Researcher: The site on the PTS system cellobiose-specific IIB component mixes exposed methionines, prolines and valine with polar groups and positive charges. How does a small helical binder cover the greasy parts without stranding the polar ones away from water?

The target sequence is: MKKIMLVCNAGMSTNMLAKKMRDASNGEFEVIAQGEAEYLDYLEGVDLILVGPQIRYLIPDIQKQVDIPVEGINPMKYGVLDGKGVLEDAKKIIGG

The starting 64-residue minibinder is: GSEEAAAVRRAFEKRFADVREEQGEEAERLDRRIFERIFDKYLPSGDYEALELEYADAIARVFP

Predicted complex (target, then binder):
């Protein structure tokens, strides 16, 4: 089972997006949400990091810290909590 | 265009319903008010990516 971590500074929206992605996955993906300050402590088993649009400028710095793909979340999909759409984008990167 | 703007509004209505269910009516009303103010700003240009960036920043300040 592949594991996706969302990294963002907006806890409400990011937690809701993670839930909608999990729901759309039908149990095939694990999705967790973490803040910028603590995400390094939760990397075990993570296959993909998706970065919230407000901190997408940090993607290069995050990529230096990890050997897995790090990509930005489409801003409109993030805003409207399009969990299915974000999950489909994630699948294009890591399969599933 | 006006069809694109309507589609954006419909997509955000789904978000507002989810916020109401998960966070309550007051959270939904505040979220909607933030959206409506910012949406009007970007309606003439149709720059909905810029809308989302400004909106996301405002939401992060209100709902940490």
């Amino acid at each position: 089972m592949k594991k996706i971590m969302l990294v963002c500074n907006a806890g409400m929206s990011t937690n809701m997006l993670a839930k909608k992605m999990r729901d759309a996955s039908n149990g095939e993906f694990e999705v967790i949400a973490q803040g910028e300050a603590e995400y390094l402590d939760y990397l075990e088993g993570v296959d993909l990091i998706l970065v919230g649009p407000q901190i997408r400028y940090l993607i290069p710095d995050i990529q230096k810290q990890v050997d897995i793909p790090v990509e930005g979340i489409n801003p409109m999909k993030y805003g409207v909590l399009d969990g299915k759409g974000v999950l489909e984008d994630a699948k294009k990167i890591i399969g599933g | 265009g006006s069809e694109e703007a309507a589609a954006v509004r419909r997509a955000f209505e789904k978000r507002f319903a989810d916020v109401r269910e998960e966070q309550g009516e007051e959270a939904e009303r505040l979220d909607r008010r933030i959206f409506e103010r910012i949406f009007d700003k970007y309606l003439p240009s149709g720059d909905y990516e810029a809308l989302e960036l400004e909106y996301a920043d405002a939401i992060a300040r209100v709902f940490p």

Modeller: It meets the site mainly with its first and third helices, and each mutant is made from the current lead and compared with it. All structures and binding effects here are computed estimates that await experimental confirmation.

Researcher: What does F12Q do?

Modeller: It is predicted to be harmful. Binder Phe12, on helix 1, lies against target Met76, Gly79 and Val80. The mutant has no reliable placement, but a smaller, polar glutamine probably covers this nonpolar patch less well.

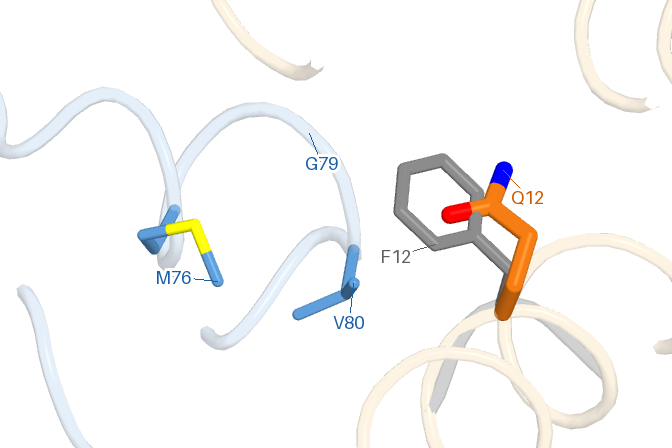
F12Q beside target Met76, Gly79 and Val80, with the old side chain gray, the new one orange and target residues blue. The close-ups each come from a single predicted structure, whose polar contacts are dashed; only those that persist from model to model count as bonds in the text.

Researcher: And D18E+A60H?

Modeller: The pair underperforms in silico. Binder Asp18 forms a salt bridge with target Lys20, and binder Ala60 rests on target Ala10. Glutamate keeps the charge but lengthens the reach, while histidine adds bulk. With the new geometry uncertain, either could be responsible.

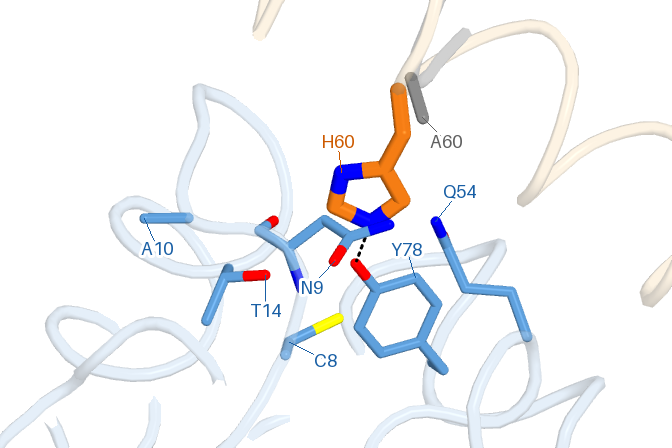
A60H with target Cys8, Asn9, Ala10, Thr14, Gln54 and Tyr78.

Researcher: How does V19F fare?

Modeller: It is a poorer predicted binder. Binder Val19 meets target Met16 from helix 1. Phenylalanine is also hydrophobic, so size or shape is the likely difficulty, though the ring cannot be placed with confidence.

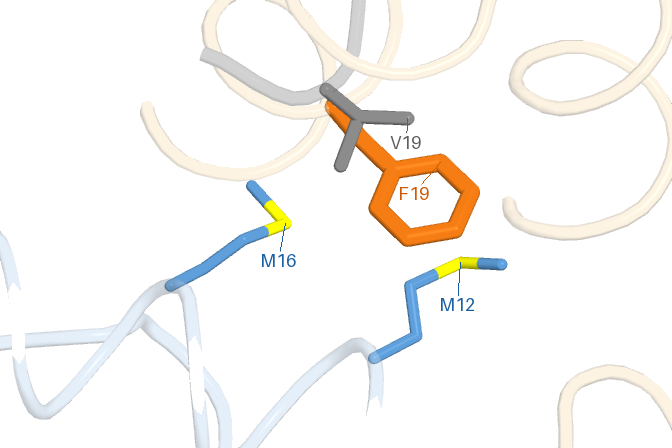
V19F with target Met12 and Met16.

Researcher: What about R15S+D18M+A56Q?

Modeller: That is a large predicted loss. Binder Arg15 hydrogen-bonds to target Ser13 and the Gly79 backbone while lying along Val80 and Leu81. Serine is probably too short to do the same, and methionine cannot replace the salt bridge to target Lys20. Glutamine enlarges binder Ala56, which only grazes target Gln54 and Tyr78. No dependable complex emerges, and the three effects cannot be separated.

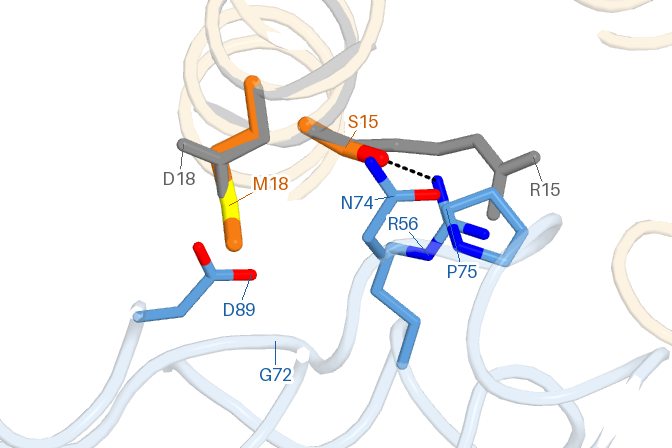
R15S+D18M, with the old binder laid onto the new pose, near target Arg56, Gly72, Asn74, Pro75 and Asp89.

Researcher: And R15N+E52Y?

Modeller: It underperforms badly in silico, with no trustworthy arrangement. Asparagine can hydrogen-bond but lacks the length and charge of binder Arg15. Tyrosine puts a large ring where binder Glu52, on helix 3, meets target Pro75 and Met76. Lost bonds, crowding or both may contribute.

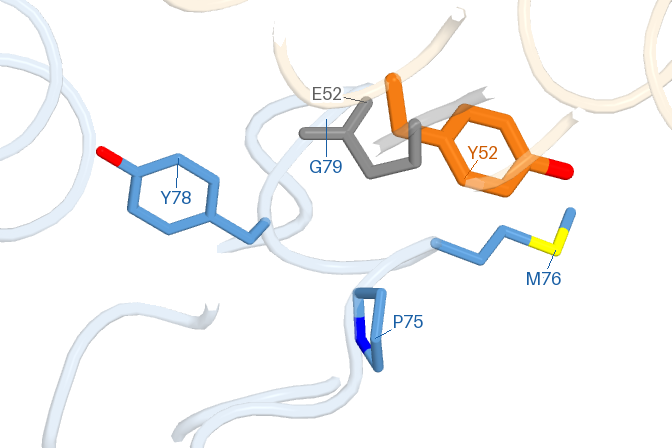
E52Y with target Pro75, Met76, Tyr78 and Gly79.

Researcher: What happens with A11G+R15Q+Y55F?

Modeller: It is predicted to be very harmful. Binder Ala11 loses the methyl that touches target Val80, Arg15 loses its guanidinium group, and binder Tyr55, which brushes target Gly79, loses its hydroxyl. The new contacts are uncertain. Arg15 is a suspect because it has so many partners, but this mutant does not isolate it.

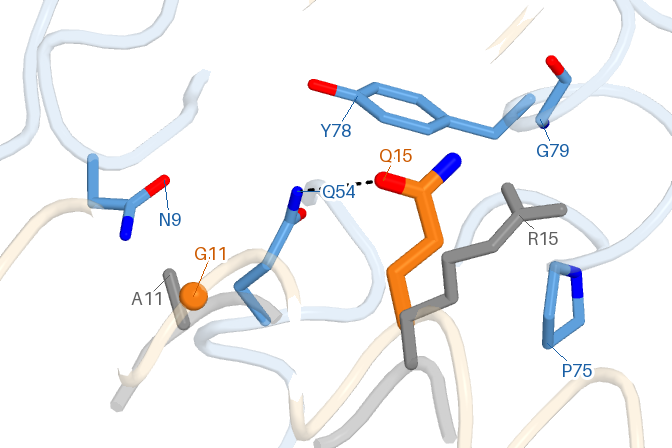
R15Q+A11G, with the old binder laid onto the new pose, near target Asn9, Gln54, Pro75, Tyr78 and Gly79.

Researcher: How about F12M+A60V+F63Y?

Modeller: This is a much poorer predicted binder, without a convincing docked position. Methionine trades the flat ring of binder Phe12 for a flexible chain, valine adds branching near target Ala10, and tyrosine adds a hydroxyl where binder Phe63 meets target Met12. Each looks conservative, yet together they may spoil the fit.

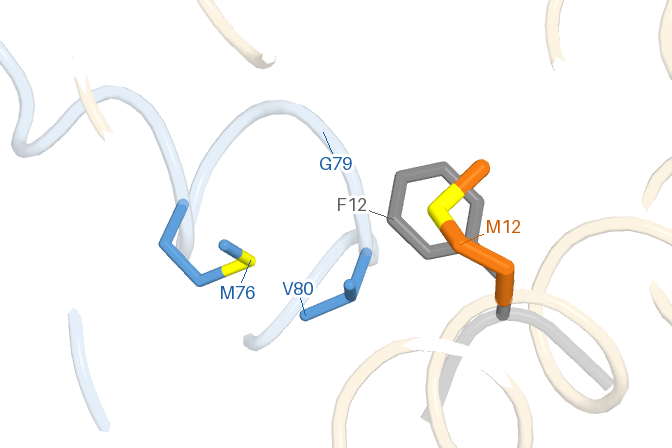
F12M with target Met76, Gly79 and Val80.

Researcher: And F12D+E22W+P64I?

Modeller: The predicted loss is large. Aspartate brings a charge to the nonpolar patch under binder Phe12. Tryptophan replaces binder Glu22 beside target Met16 and Lys19, and isoleucine replaces the terminal Pro64, whose backbone hydrogen-bonds to that of target Gly11. Burying a charge is plausibly costly, but there is no reliable structure to show it.

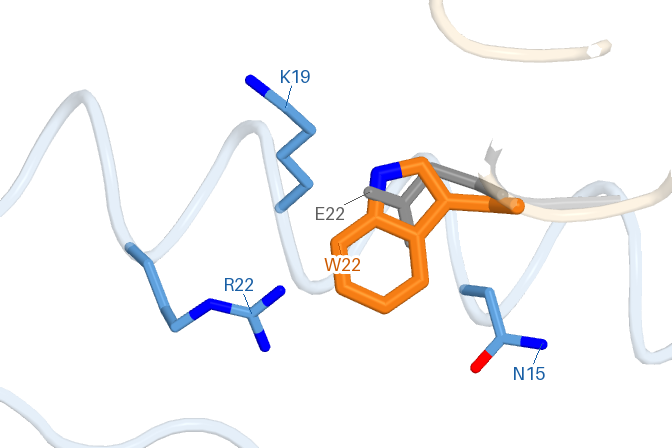
E22W, with the old binder laid onto the new pose, near target Asn15, Lys19 and Arg22.

Researcher: What does Y55V+P64L give?

Modeller: It strongly underperforms in silico, so the starting design remains the current lead. The old contacts explain little: binder Tyr55 hardly reaches the target, and Pro64 bonds through its backbone. The new ones are unresolved. Valine may suit helix 3 poorly, or losing proline may loosen the tail.

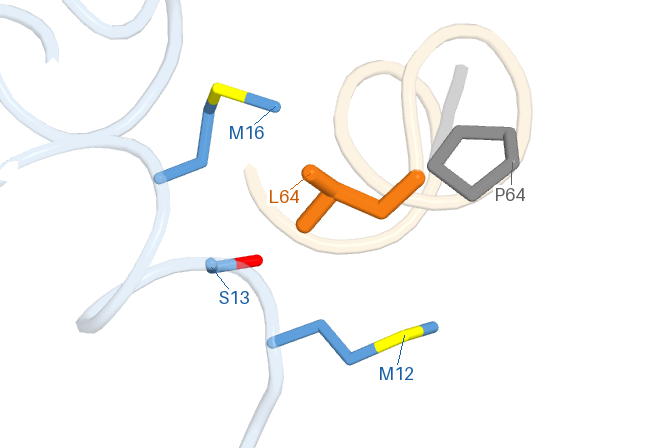
P64L, with the old binder laid onto the new pose, near target Met12, Ser13 and Met16.

Researcher: What about E52G?

Modeller: It is predicted to be helpful and becomes the current lead. Glycine gives up most of the contact that binder Glu52 makes with target Pro75 and Met76. In exchange, binder Val8 and Tyr48 reach Met76, and binder Leu53 leaves target Pro53 and gains Arg56. Removing a charged side chain from a nonpolar surface may let its neighbours settle closer.

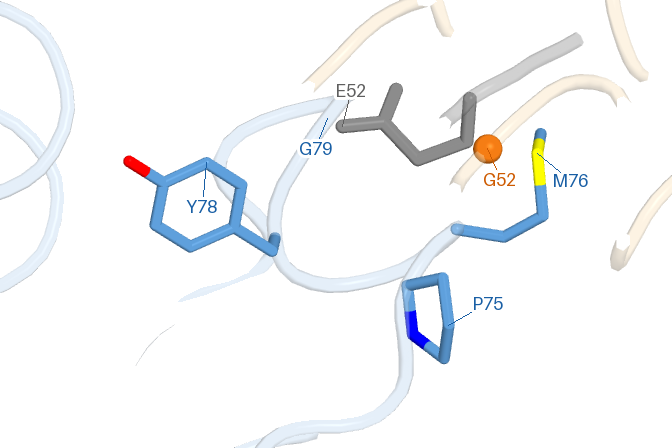
E52G with target Pro75, Met76, Tyr78 and Gly79.

Researcher: And D18L+L53D+A56L?

Modeller: That mutant is a far poorer predicted binder. Binder Leu18 touches target Lys20 and Leu81 but forfeits the salt bridge. Binder Asp53 gains a salt bridge to target Arg56 at the cost of leucine's packing against Arg56 and Pro75. In the current lead, binder Ala56 nestles against target Pro53, Gln54 and Tyr78, with a backbone hydrogen bond to Gln54; leucine adds Pro75 but loses that bond. Binder Val8 and Tyr48 also leave target Met76, and Phe12 leaves target Gly79, suggesting that the local additions disturb the wider fit.

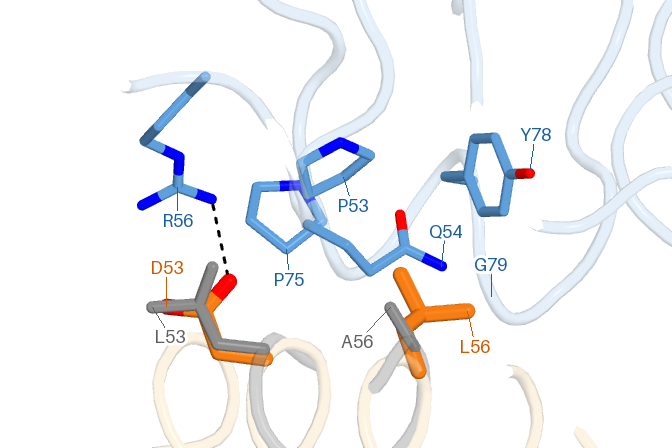
A56L+L53D with target Pro53, Gln54, Arg56, Pro75, Tyr78 and Gly79.

Researcher: How does Y48F+Y55F fare?

Modeller: It outperforms the current lead in silico, and both replacements are kept. Each removes a hydroxyl on helix 3. Binder Phe55 lies against target Gly79 just as the tyrosine does, while Phe48 has a lighter contact with target Met76. Less polar rings may be easier to shield from water, but the contacts do not explain the gain or assign it to either position.

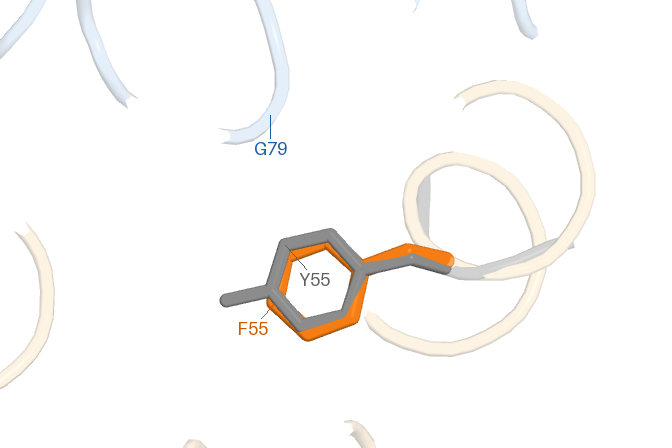
Y55F with target Gly79.

Researcher: What happens with A11G+A27V+I59T?

Modeller: It is a predicted gain, and all three join the current lead. Binder Gly11 keeps only a faint contact with target Val80, while Val27, on helix 2, begins to brush target Met12. Binder Ile59 skims target Ser13 and Tyr78, and threonine skims only Ser13. Binder Phe55 also loses its packing with target Gly79. These changes offer no clear explanation.

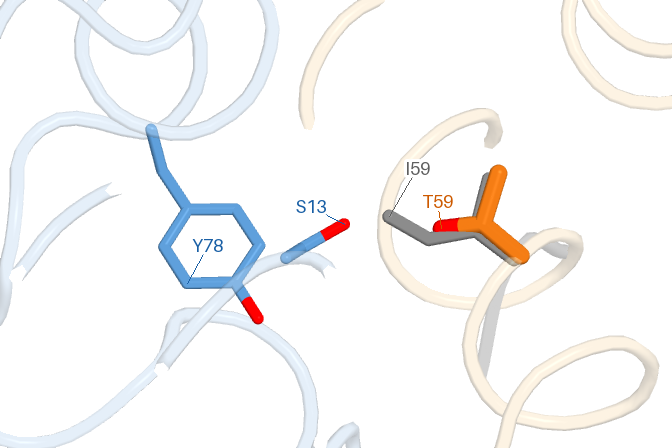
I59T with target Ser13 and Tyr78.

Researcher: And S2N+I38V?

Modeller: It is predicted to be harmless but offers no advantage, so the current lead stays. Neither binder position, on helix 1 or helix 2, steadily contacts the target before or after. Binder Glu49 loses its contact with target Pro75 without evident cost.

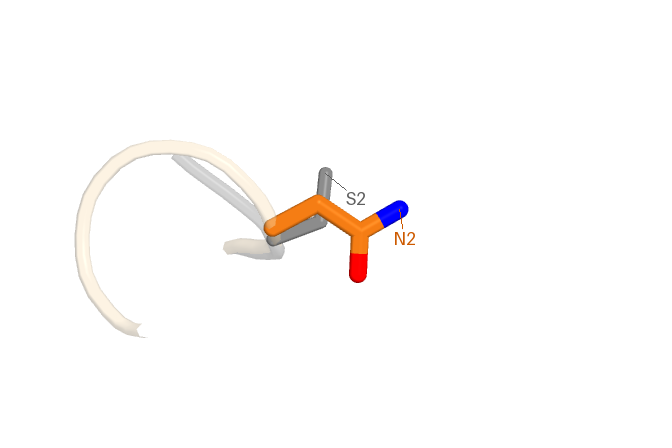
S2N, with no target residue close enough to be drawn.

Researcher: What about F12W+L53D?

Modeller: It is predicted to be very harmful. Binder Trp12 retains phenylalanine's partners, target Met76, Gly79 and Val80. Binder Leu53 now lies against target Pro53, Arg56 and Pro75; aspartate keeps Pro75 and forms a salt bridge with Arg56 but drops Pro53. Both mutants containing L53D fare badly, so the ion pair may not repay the lost hydrophobic cover. Tryptophan's bulk could also contribute.

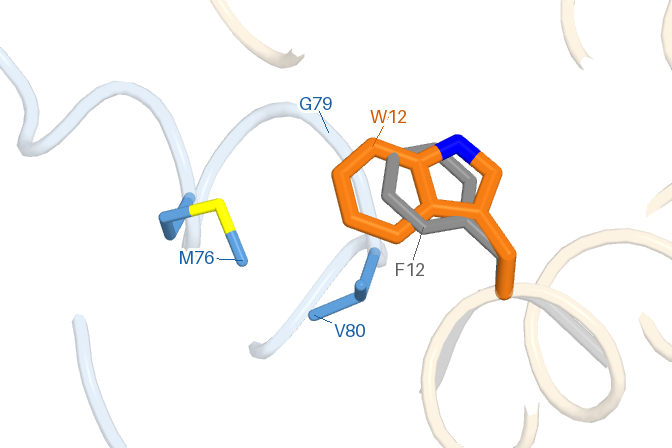
F12W with target Met76, Gly79 and Val80.

Researcher: How about G1S+L30K?

Modeller: Predicted binding is essentially unchanged, and neither replacement is kept. The binder's first residue and position 30 on helix 2 have no lasting target contact in either form, which may be why the added charge is tolerated.

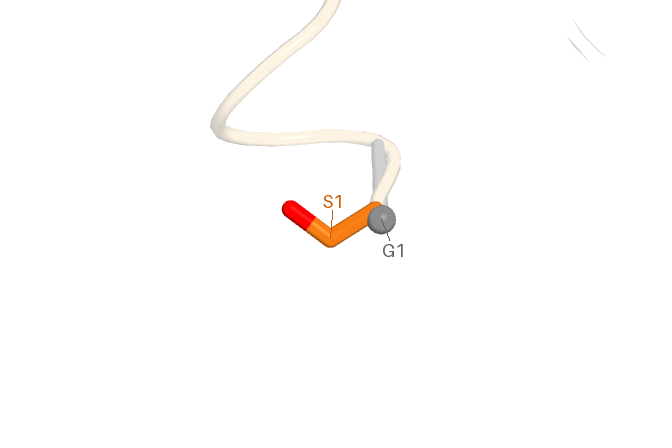
G1S, with no target residue close enough to be drawn.

Researcher: What does R15Q do alone?

Modeller: It gives a large predicted loss. Binder Gln15 touches target Val80 and Asp82 but makes neither of arginine's hydrogen bonds, to Ser13 and Gly79. The binder shifts: its Phe12 leaves target Gly79, its Val19 leaves Met16, and its Asp18 loses the salt bridge to Lys20. Binder Glu22 takes over that lysine, Gln23 meets target Met16, and Thr59 bonds to the target's Gly79 backbone, but these do not compensate. Arg15 appears to hold helix 1 in register.

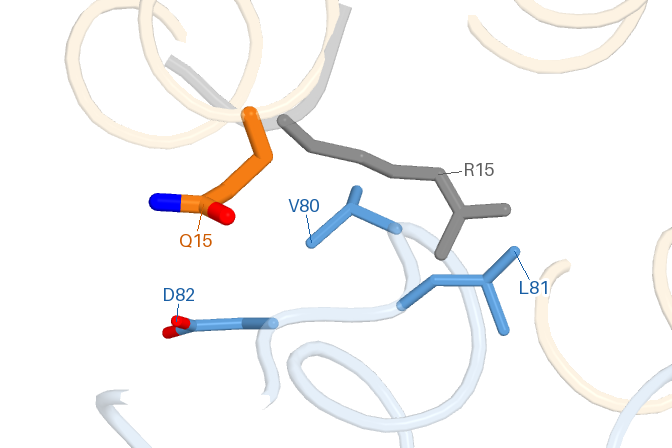
R15Q, with the old binder laid onto the new pose, near target Val80, Leu81 and Asp82.

Researcher: And Q23E+E26D+A60G?

Modeller: It underperforms severely in silico and cannot be reliably placed. Glutamate puts a charge where binder Gln23 meets target Met12. Glycine removes the methyl of binder Ala60, now against target Gln54, and may weaken helix 3. Binder Glu26 has no steady target contact, though aspartate is less suited to helices. Any of these could matter.

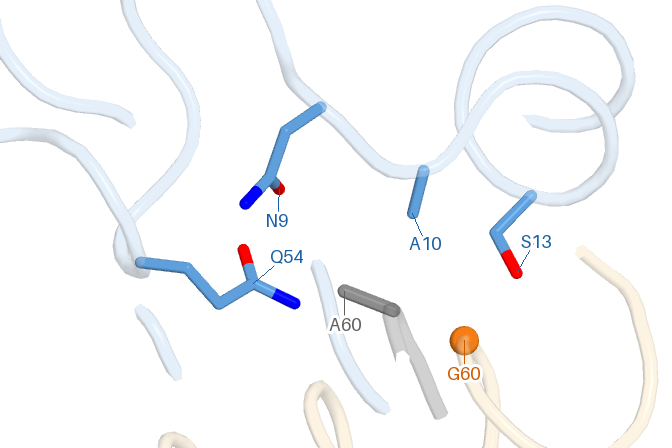
A60G with target Asn9, Ala10, Ser13 and Gln54.

Researcher: What about R15I+F48I+A56I?

Modeller: It is a much poorer predicted binder, with uncertain geometry. Isoleucine cannot supply the side-chain hydrogen bonds of binder Arg15, and may crowd the space that binder Ala56 occupies against target Pro53, Gln54 and Tyr78. Binder Phe48 has only a glancing contact with target Met76 to lose. Removing arginine could suffice, though the other two may add to the damage.

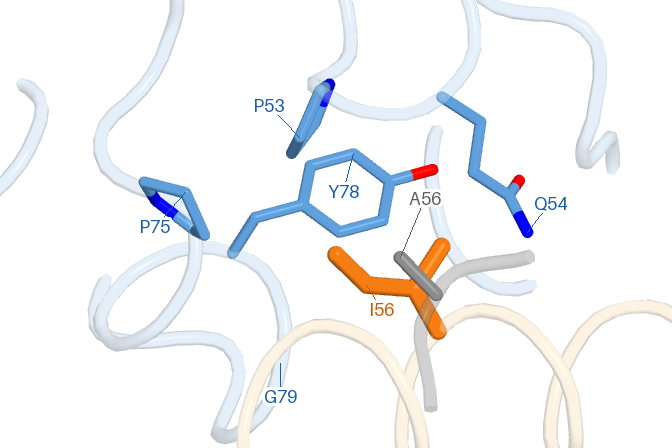
A56I with target Pro53, Gln54, Pro75, Tyr78 and Gly79.

Researcher: Which design is best overall?

Modeller: The one carrying A11G+A27V+Y48F+E52G+Y55F+I59T. It is a far better predicted binder than the start, with a confidently modelled interface.

Its sequence is: GSEEAAAVRRGFEKRFADVREEQGEEVERLDRRIFERIFDKYLPSGDFEALGLEFADATARVFP

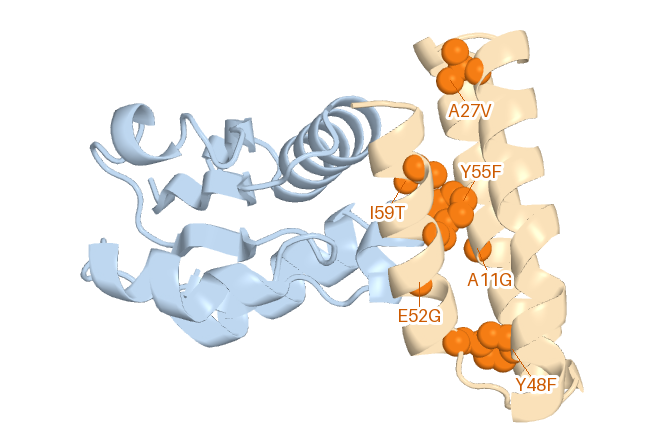
The whole final complex, with the target pale blue, the binder pale orange and side chains that differ from the start as orange spheres.

Researcher: So what does this target want from a binder?

Modeller: On helix 1, the predictions favor Arg15 for hydrogen bonds to target Ser13 and Gly79, Phe12 as a flat hydrophobic cover for target Met76, Gly79 and Val80, and a compact Val19 against target Met16. Single replacements support each of these. Around them, binder Asp18 pairs with target Lys20, while binder Val8, Glu22, Gln23 and the tail's Phe63 cover the target's methionines.

On helix 3, they favor glycine over glutamate at position 52, and the best design keeps binder Glu49 paired with target Arg56. They also lean toward a hydrophobic Leu53 and small alanines at 56 and 60 beside target Gln54, though that evidence comes from combined replacements. The same caution applies to the phenylalanines at 48 and 55, and to binder Gly11, Val27 and Thr59.

The predictions argue against replacing Arg15, making position 12 polar or putting a bulky ring at 19. More tentatively, they discourage enlarging Ala56 or trading the packing of Leu53 for a salt bridge.